# Exploring a nanobody interface with a peptidoglycan-recognition protein

The target is a peptidoglycan-recognition protein from Venerida, possibly a single domain of it: MHVYSMCVILCLATYTVHGRHVGSCSGITFVTRAQWGAREPKSTADINVPVPEFFVHHTDTHECFNISECCAMMRGIQDFHMDVRKWDDIGYNFLVGEDGNVYEGRGWTHVGAQVKGYNSKSFGTSIIGNYMKILPNVKALSALKSLLECGVELGNISPKYRLYGHRDAGHTTDCPGDVLYSEIRRWPHYSHEPPQHASLLAFTAKSALGARLHSLEDGNKLTS

The starting binder is a nanobody: EVQLVESGGGLVQAGGSLRLFCAASGFTFSDYSMAWLRQAPGKRREWVALIFTRGKTTYADSVKDRFTISRDNAKNTVSLQMNSLKPEDTAIYFCARYRGLVIDLWGQGTQVTVSS

The target site is largely helical, comprising Met73, Gly76, Ile77, Asp79, Phe80, His81, Asp83, Val84 and Arg85, with loops adding Arg39, Asp60, Thr61, His62 and Lys86. The nanobody meets it mainly through its framework and third complementarity-determining region (CDR3). Numbering runs sequentially along each chain, without an antibody scheme.

All structures here are computed, and every effect on binding comes from scoring a modelled interface, not from an experiment. Each variant mutates the binder and is compared with the incumbent, the best design so far.

## 1. Y98W

The binder's Tyr98, in CDR3, rests against the target's Phe80. Y98W enlarges its ring system, and predicted affinity falls sharply. The variant cannot be placed reliably on the target. Aromatic character alone seems insufficient, perhaps because the indole is too bulky.

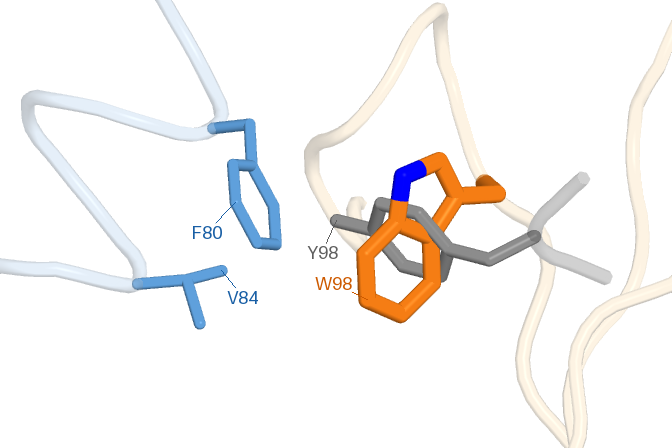
Y98W near Phe80 and Val84, with the old side chain in gray, the new one in orange and target residues in blue. Throughout, dashed lines are the polar contacts of just the one model drawn; only those that persist from model to model count as bonds in the text.

## 2. L101E

Leu101 in CDR3 also lies against the target's Phe80, and L101E makes it acidic. This variant ranks far higher and becomes the incumbent. Glu101 keeps the Phe80 contact while adding a hydrogen bond to the target's His81 and a salt bridge to Arg85. Its methylene groups probably stand in for leucine, while its carboxylate engages polar partners that leucine cannot.

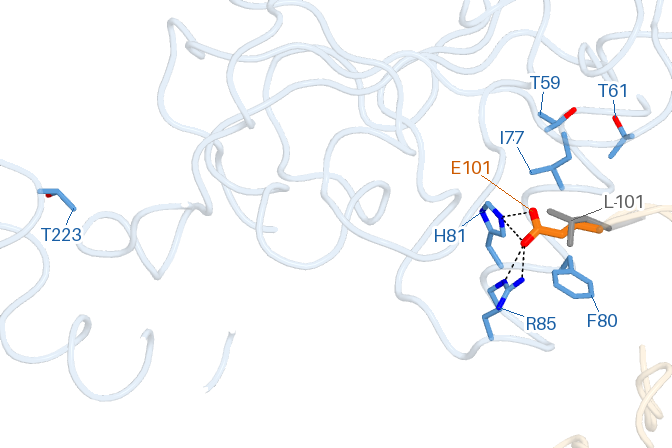
L101E among target residues including Ile77, Phe80, His81 and Arg85.

## 3. E101D

E101D shortens the binder's Glu101, which contacts the target's Phe80, His81 and Arg85. The result is a large predicted loss. Yet Asp101 keeps the same interactions, and the binder's Val102 gains contact with the target's Gly76. The contacts do not explain the loss, though a shorter side chain may reach its partners with poorer geometry.

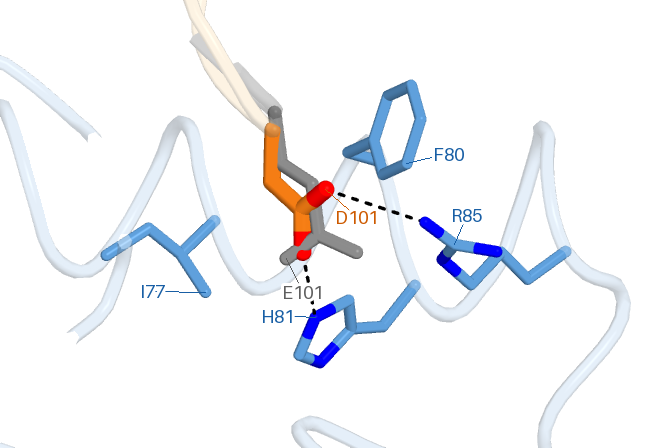
E101D beside the target's Ile77, Phe80, His81 and Arg85.

## 4. Y98E

Y98E replaces the binder's tyrosine, which leans on the target's Phe80, with an acid. The variant is a much poorer predicted binder, and its placement is uncertain. Losing a ring and putting charge beside a nonpolar surface could both be costly.

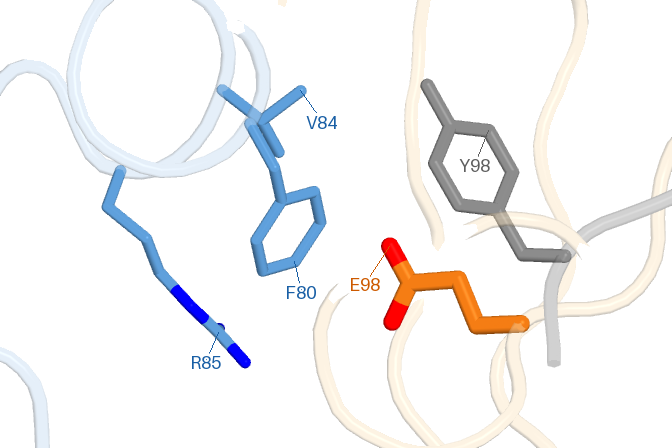
Y98E near the target's Phe80, Val84 and Arg85.

## 5. E101F

E101F exchanges the binder's glutamate, partner to the target's Phe80, His81 and Arg85, for an aromatic ring. It ranks far lower. Phe101 contacts the target's Thr59, Ile77 and Phe80, but the hydrogen bond and salt bridge disappear. Extra packing apparently cannot replace them.

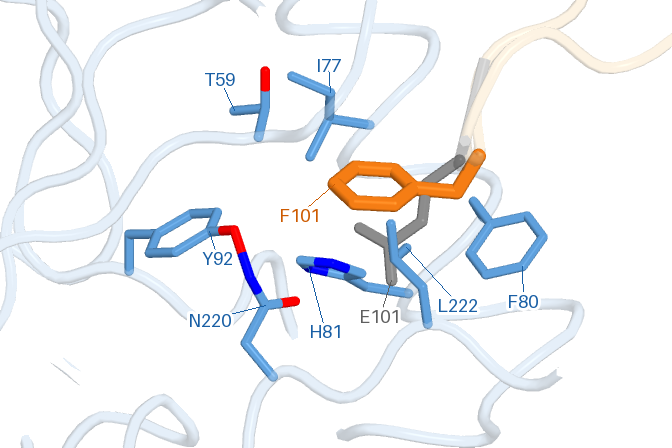
E101F among target residues including Thr59, Ile77, Phe80 and His81.

## 6. Y98R and V102H

In CDR3, Tyr98 meets the target's Phe80, while Val102 nestles against Thr61, Met73 and Ile77. With Y98R and V102H together, predicted affinity drops steeply and no dependable binding mode emerges. Both put more polar groups against largely nonpolar surfaces, so either could be responsible.

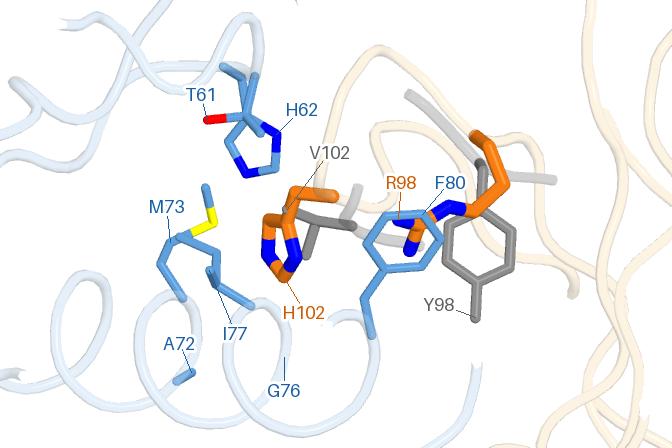
Y98R and V102H near target residues including Thr61, Met73, Ile77 and Phe80.

## 7. Y59E and G100D

The binder's Tyr59, in CDR2, hydrogen-bonds through the backbone to the target's Lys86, and Gly100 in CDR3 grazes Asp60. Y59E and G100D make both acidic. The variant is far inferior by the score, with no trustworthy placement. Asp100 might repel the target's Asp60 or restrict the loop, but its effect cannot be separated from that of Y59E.

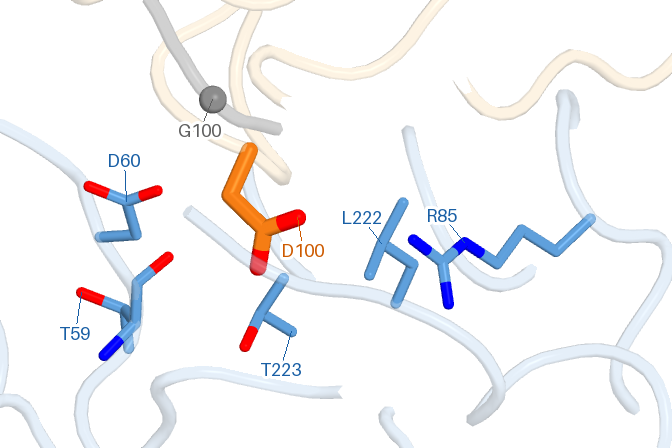
G100D near target residues including Thr59, Asp60 and Arg85.

## 8. R99S

The incumbent's Arg99, in CDR3, only brushes the target's Asp60, Thr61 and His62. R99S leaves predicted affinity essentially unchanged, and the incumbent stays. Ser99 brushes the same residues, while the binder shifts and its Glu101 packs against the target's His81. The long, charged arginine appears to contribute little.

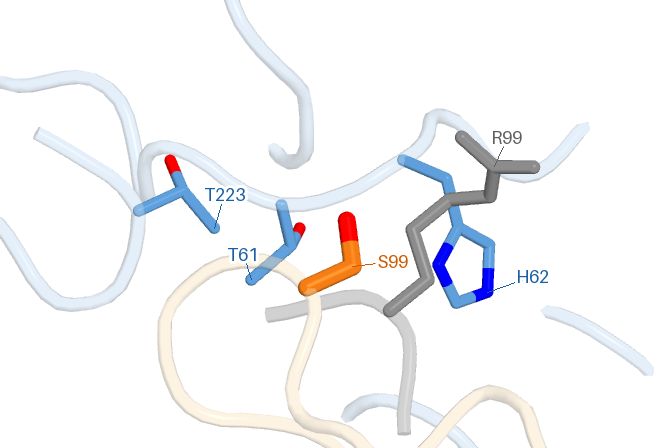
R99S near the target's Thr61, His62 and Thr223.

## 9. L50V and R99N

Leu50 in CDR2 lightly touches the target's Phe80 and Val84, and Arg99 skims Asp60 through His62. Combining L50V with R99N gives a predicted loss. Val50 settles against Val84, while Asn99 remains marginal. Since position 99 tolerates serine, L50V is the likelier cause, although neither mutation is tested alone.

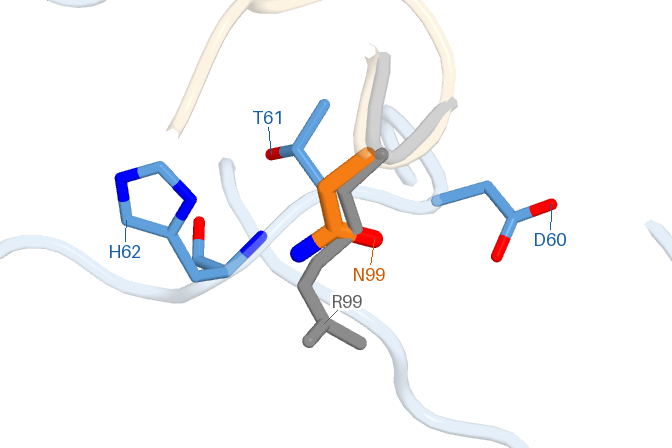
R99N beside the target's Asp60, Thr61 and His62.

## 10. T58W and Y98F

Thr58 in CDR2 just reaches the target's Val84, and Tyr98 lies against Phe80. T58W adds bulk, while Y98F removes a hydroxyl. The variant ranks lower.

Trp58 presses against Val84, but the binder shifts and Phe98 retains only slight contact with Phe80. The binder's Arg44 gains a salt bridge to the target's Asp83, and its Trp47 trades Asp83 for Phe80. Its Tyr59 and Asp61 lose their hydrogen bond and salt bridge to the target's Lys86. These losses may outweigh the new contacts.

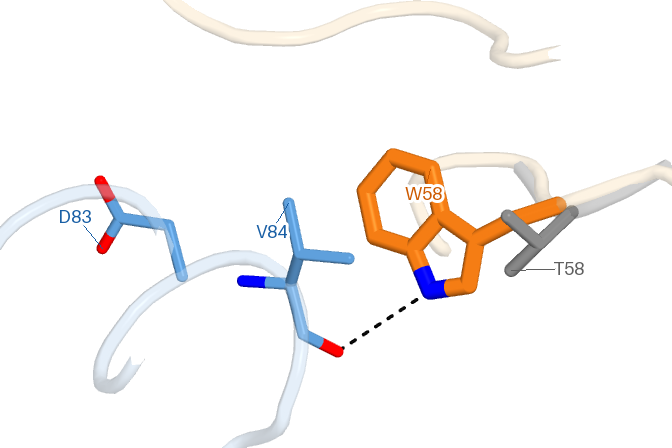
T58W near the target's Asp83 and Val84, with the old binder laid onto the new pose.

## 11. L50Y and Y98F

L50Y enlarges the binder's leucine at the edge of the target's Phe80 and Val84, and Y98F trims the tyrosine against Phe80. Predicted affinity falls a long way. Tyr50 contacts both target residues, and Phe98 holds on to Phe80. The binder's Thr58 and Glu101 also gain packing against the target's Val84 and His81, respectively.

These contacts do not account for the result. Both variants carrying Y98F rank lower, hinting that the hydroxyl matters, but each includes another mutation.

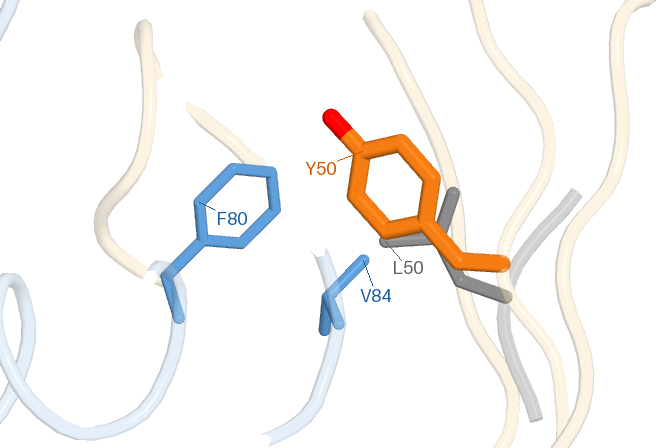
L50Y beside the target's Phe80 and Val84.

## 12. E101W

The binder's Glu101 engages the target's Phe80, His81 and Arg85. Substituting tryptophan, E101W, yields a far poorer predicted binder whose position on the target is unresolved. The indole cannot form the salt bridge and may also crowd the site.

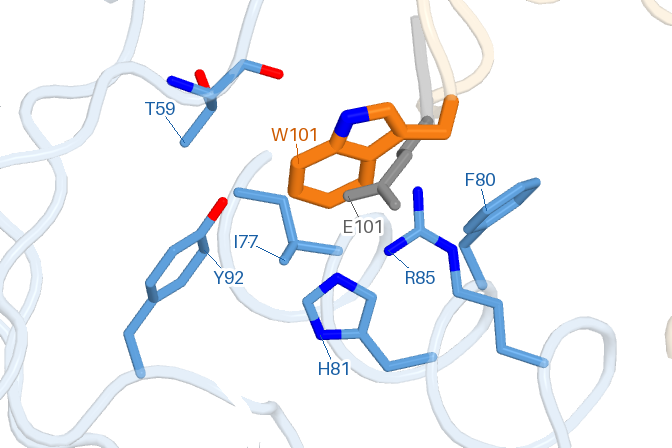
E101W among target residues including Ile77, Phe80, His81 and Arg85.

## 13. Y98R and E101L

The binder's Tyr98 and Glu101 both touch the target's Phe80, with Glu101 also bonding to His81 and Arg85. Y98R introduces a positive charge, and E101L restores the starting leucine. The pair ranks far lower, without a reliable modelled complex. The reversion undoes the earlier predicted gain, so the cost of Y98R itself remains unclear.

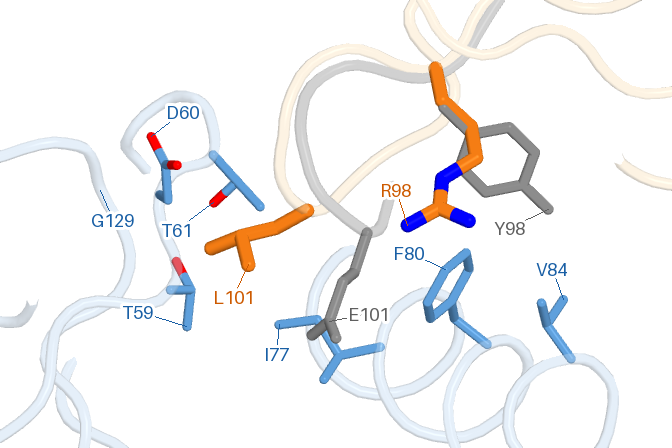
Y98R and E101L near target residues including Ile77, Phe80 and Val84, with the variant laid onto the earlier design's pose.

## 14. L50Q and D104W

The binder's Leu50 grazes the target's Phe80 and Val84, and Asp104 in CDR3 grazes His62. L50Q and D104W together bring a large predicted loss and leave the placement in doubt. A polar amide beside nonpolar residues, or new bulk at the base of CDR3, could be the cause.

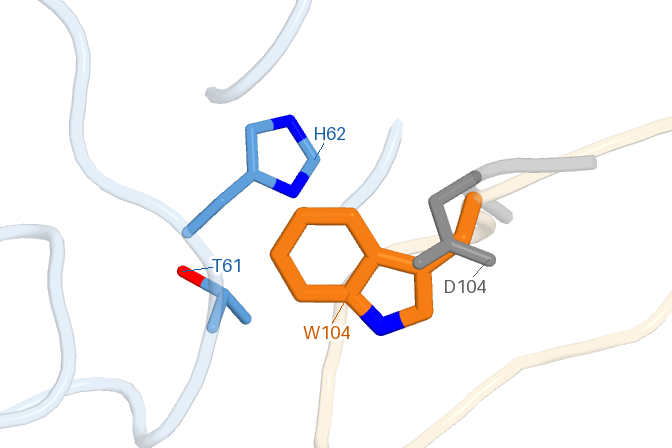
D104W near the target's Thr61 and His62, with the variant laid onto the earlier design's pose.

## 15. E101S

E101S puts a small hydroxyl side chain in place of the binder's glutamate, which reaches the target's Phe80, His81 and Arg85. By the score it is greatly inferior. Ser101 keeps only the Phe80 contact. Polarity without glutamate's length and charge seems inadequate.

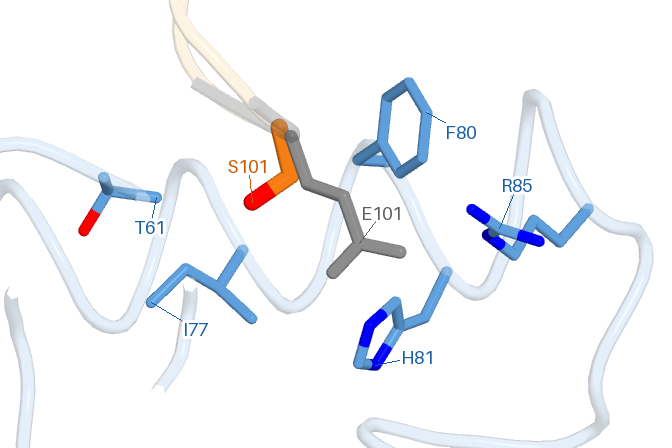
E101S among target residues including Phe80, His81 and Arg85.

## 16. S33W and I103V

Neither Ser33 in CDR1 nor Ile103 in CDR3 makes steady contact with the target. With S33W and I103V, predicted affinity rises, and this variant becomes the incumbent. Trp33 lies against the target's Phe80, and Val103 brushes His62. The binder's Val102 also gains contact with the target's Gly76. Added aromatic packing is a plausible explanation, but neither mutation is isolated.

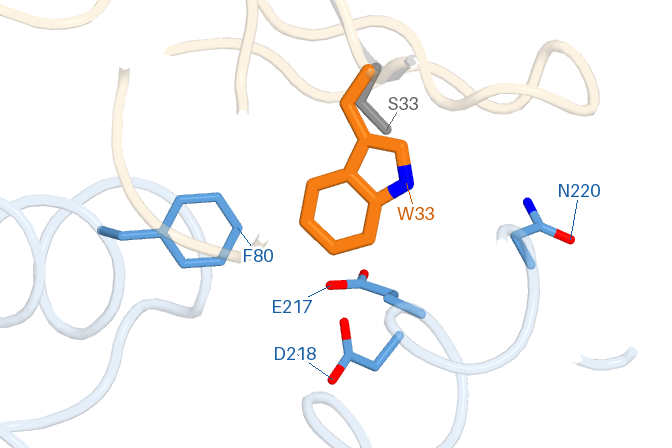
S33W near target residues including Phe80, with the old binder laid onto the new pose.

## The final design

The best design overall carries S33W, L101E and I103V: EVQLVESGGGLVQAGGSLRLFCAASGFTFSDYWMAWLRQAPGKRREWVALIFTRGKTTYADSVKDRFTISRDNAKNTVSLQMNSLKPEDTAIYFCARYRGEVVDLWGQGTQVTVSS

It ranks far above the starting nanobody, although its predicted interface is only moderately confident.

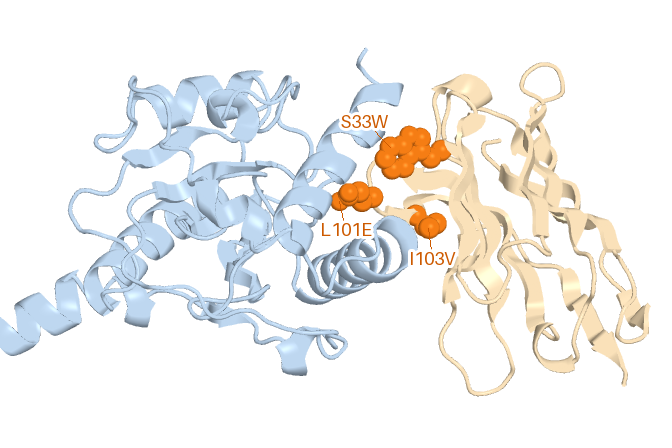
The whole final complex, with the target in pale blue, the binder in pale orange and side chains that differ from the start as orange spheres.

## What this target wants from a binder

The predictions favor surrounding the target's Phe80 with aromatic and aliphatic surface, here from the binder's Trp33, Leu50, Tyr98 and Glu101. The clearest preference is for glutamate at binder position 101, where it also reaches the target's His81 and Arg85. Leucine, aspartate, serine, phenylalanine and tryptophan all rank far below it. Tyrosine is favored at position 98, where tryptophan and glutamate each bring a large predicted loss.

Around this core, the binder's small, nonpolar Val102 fits against the target's Thr61, Met73, Gly76 and Ile77, and its Trp47 covers Asp83 and Val84. The binder's Arg44 pairs with the target's Asp79, despite lying near the like-charged Arg39, while its Tyr59 and Asp61 hold the target's Lys86. These contacts look worth preserving, though none is tested alone. Binder position 99 tolerates serine.

The predictions argue against placing charge at position 98 or giving up the carboxylate at 101. More tentatively, they disfavor replacing Leu50 or shifting the binder away from the target's Lys86. Extra contacts alone are a poor guide, since several variants add them and still rank lower.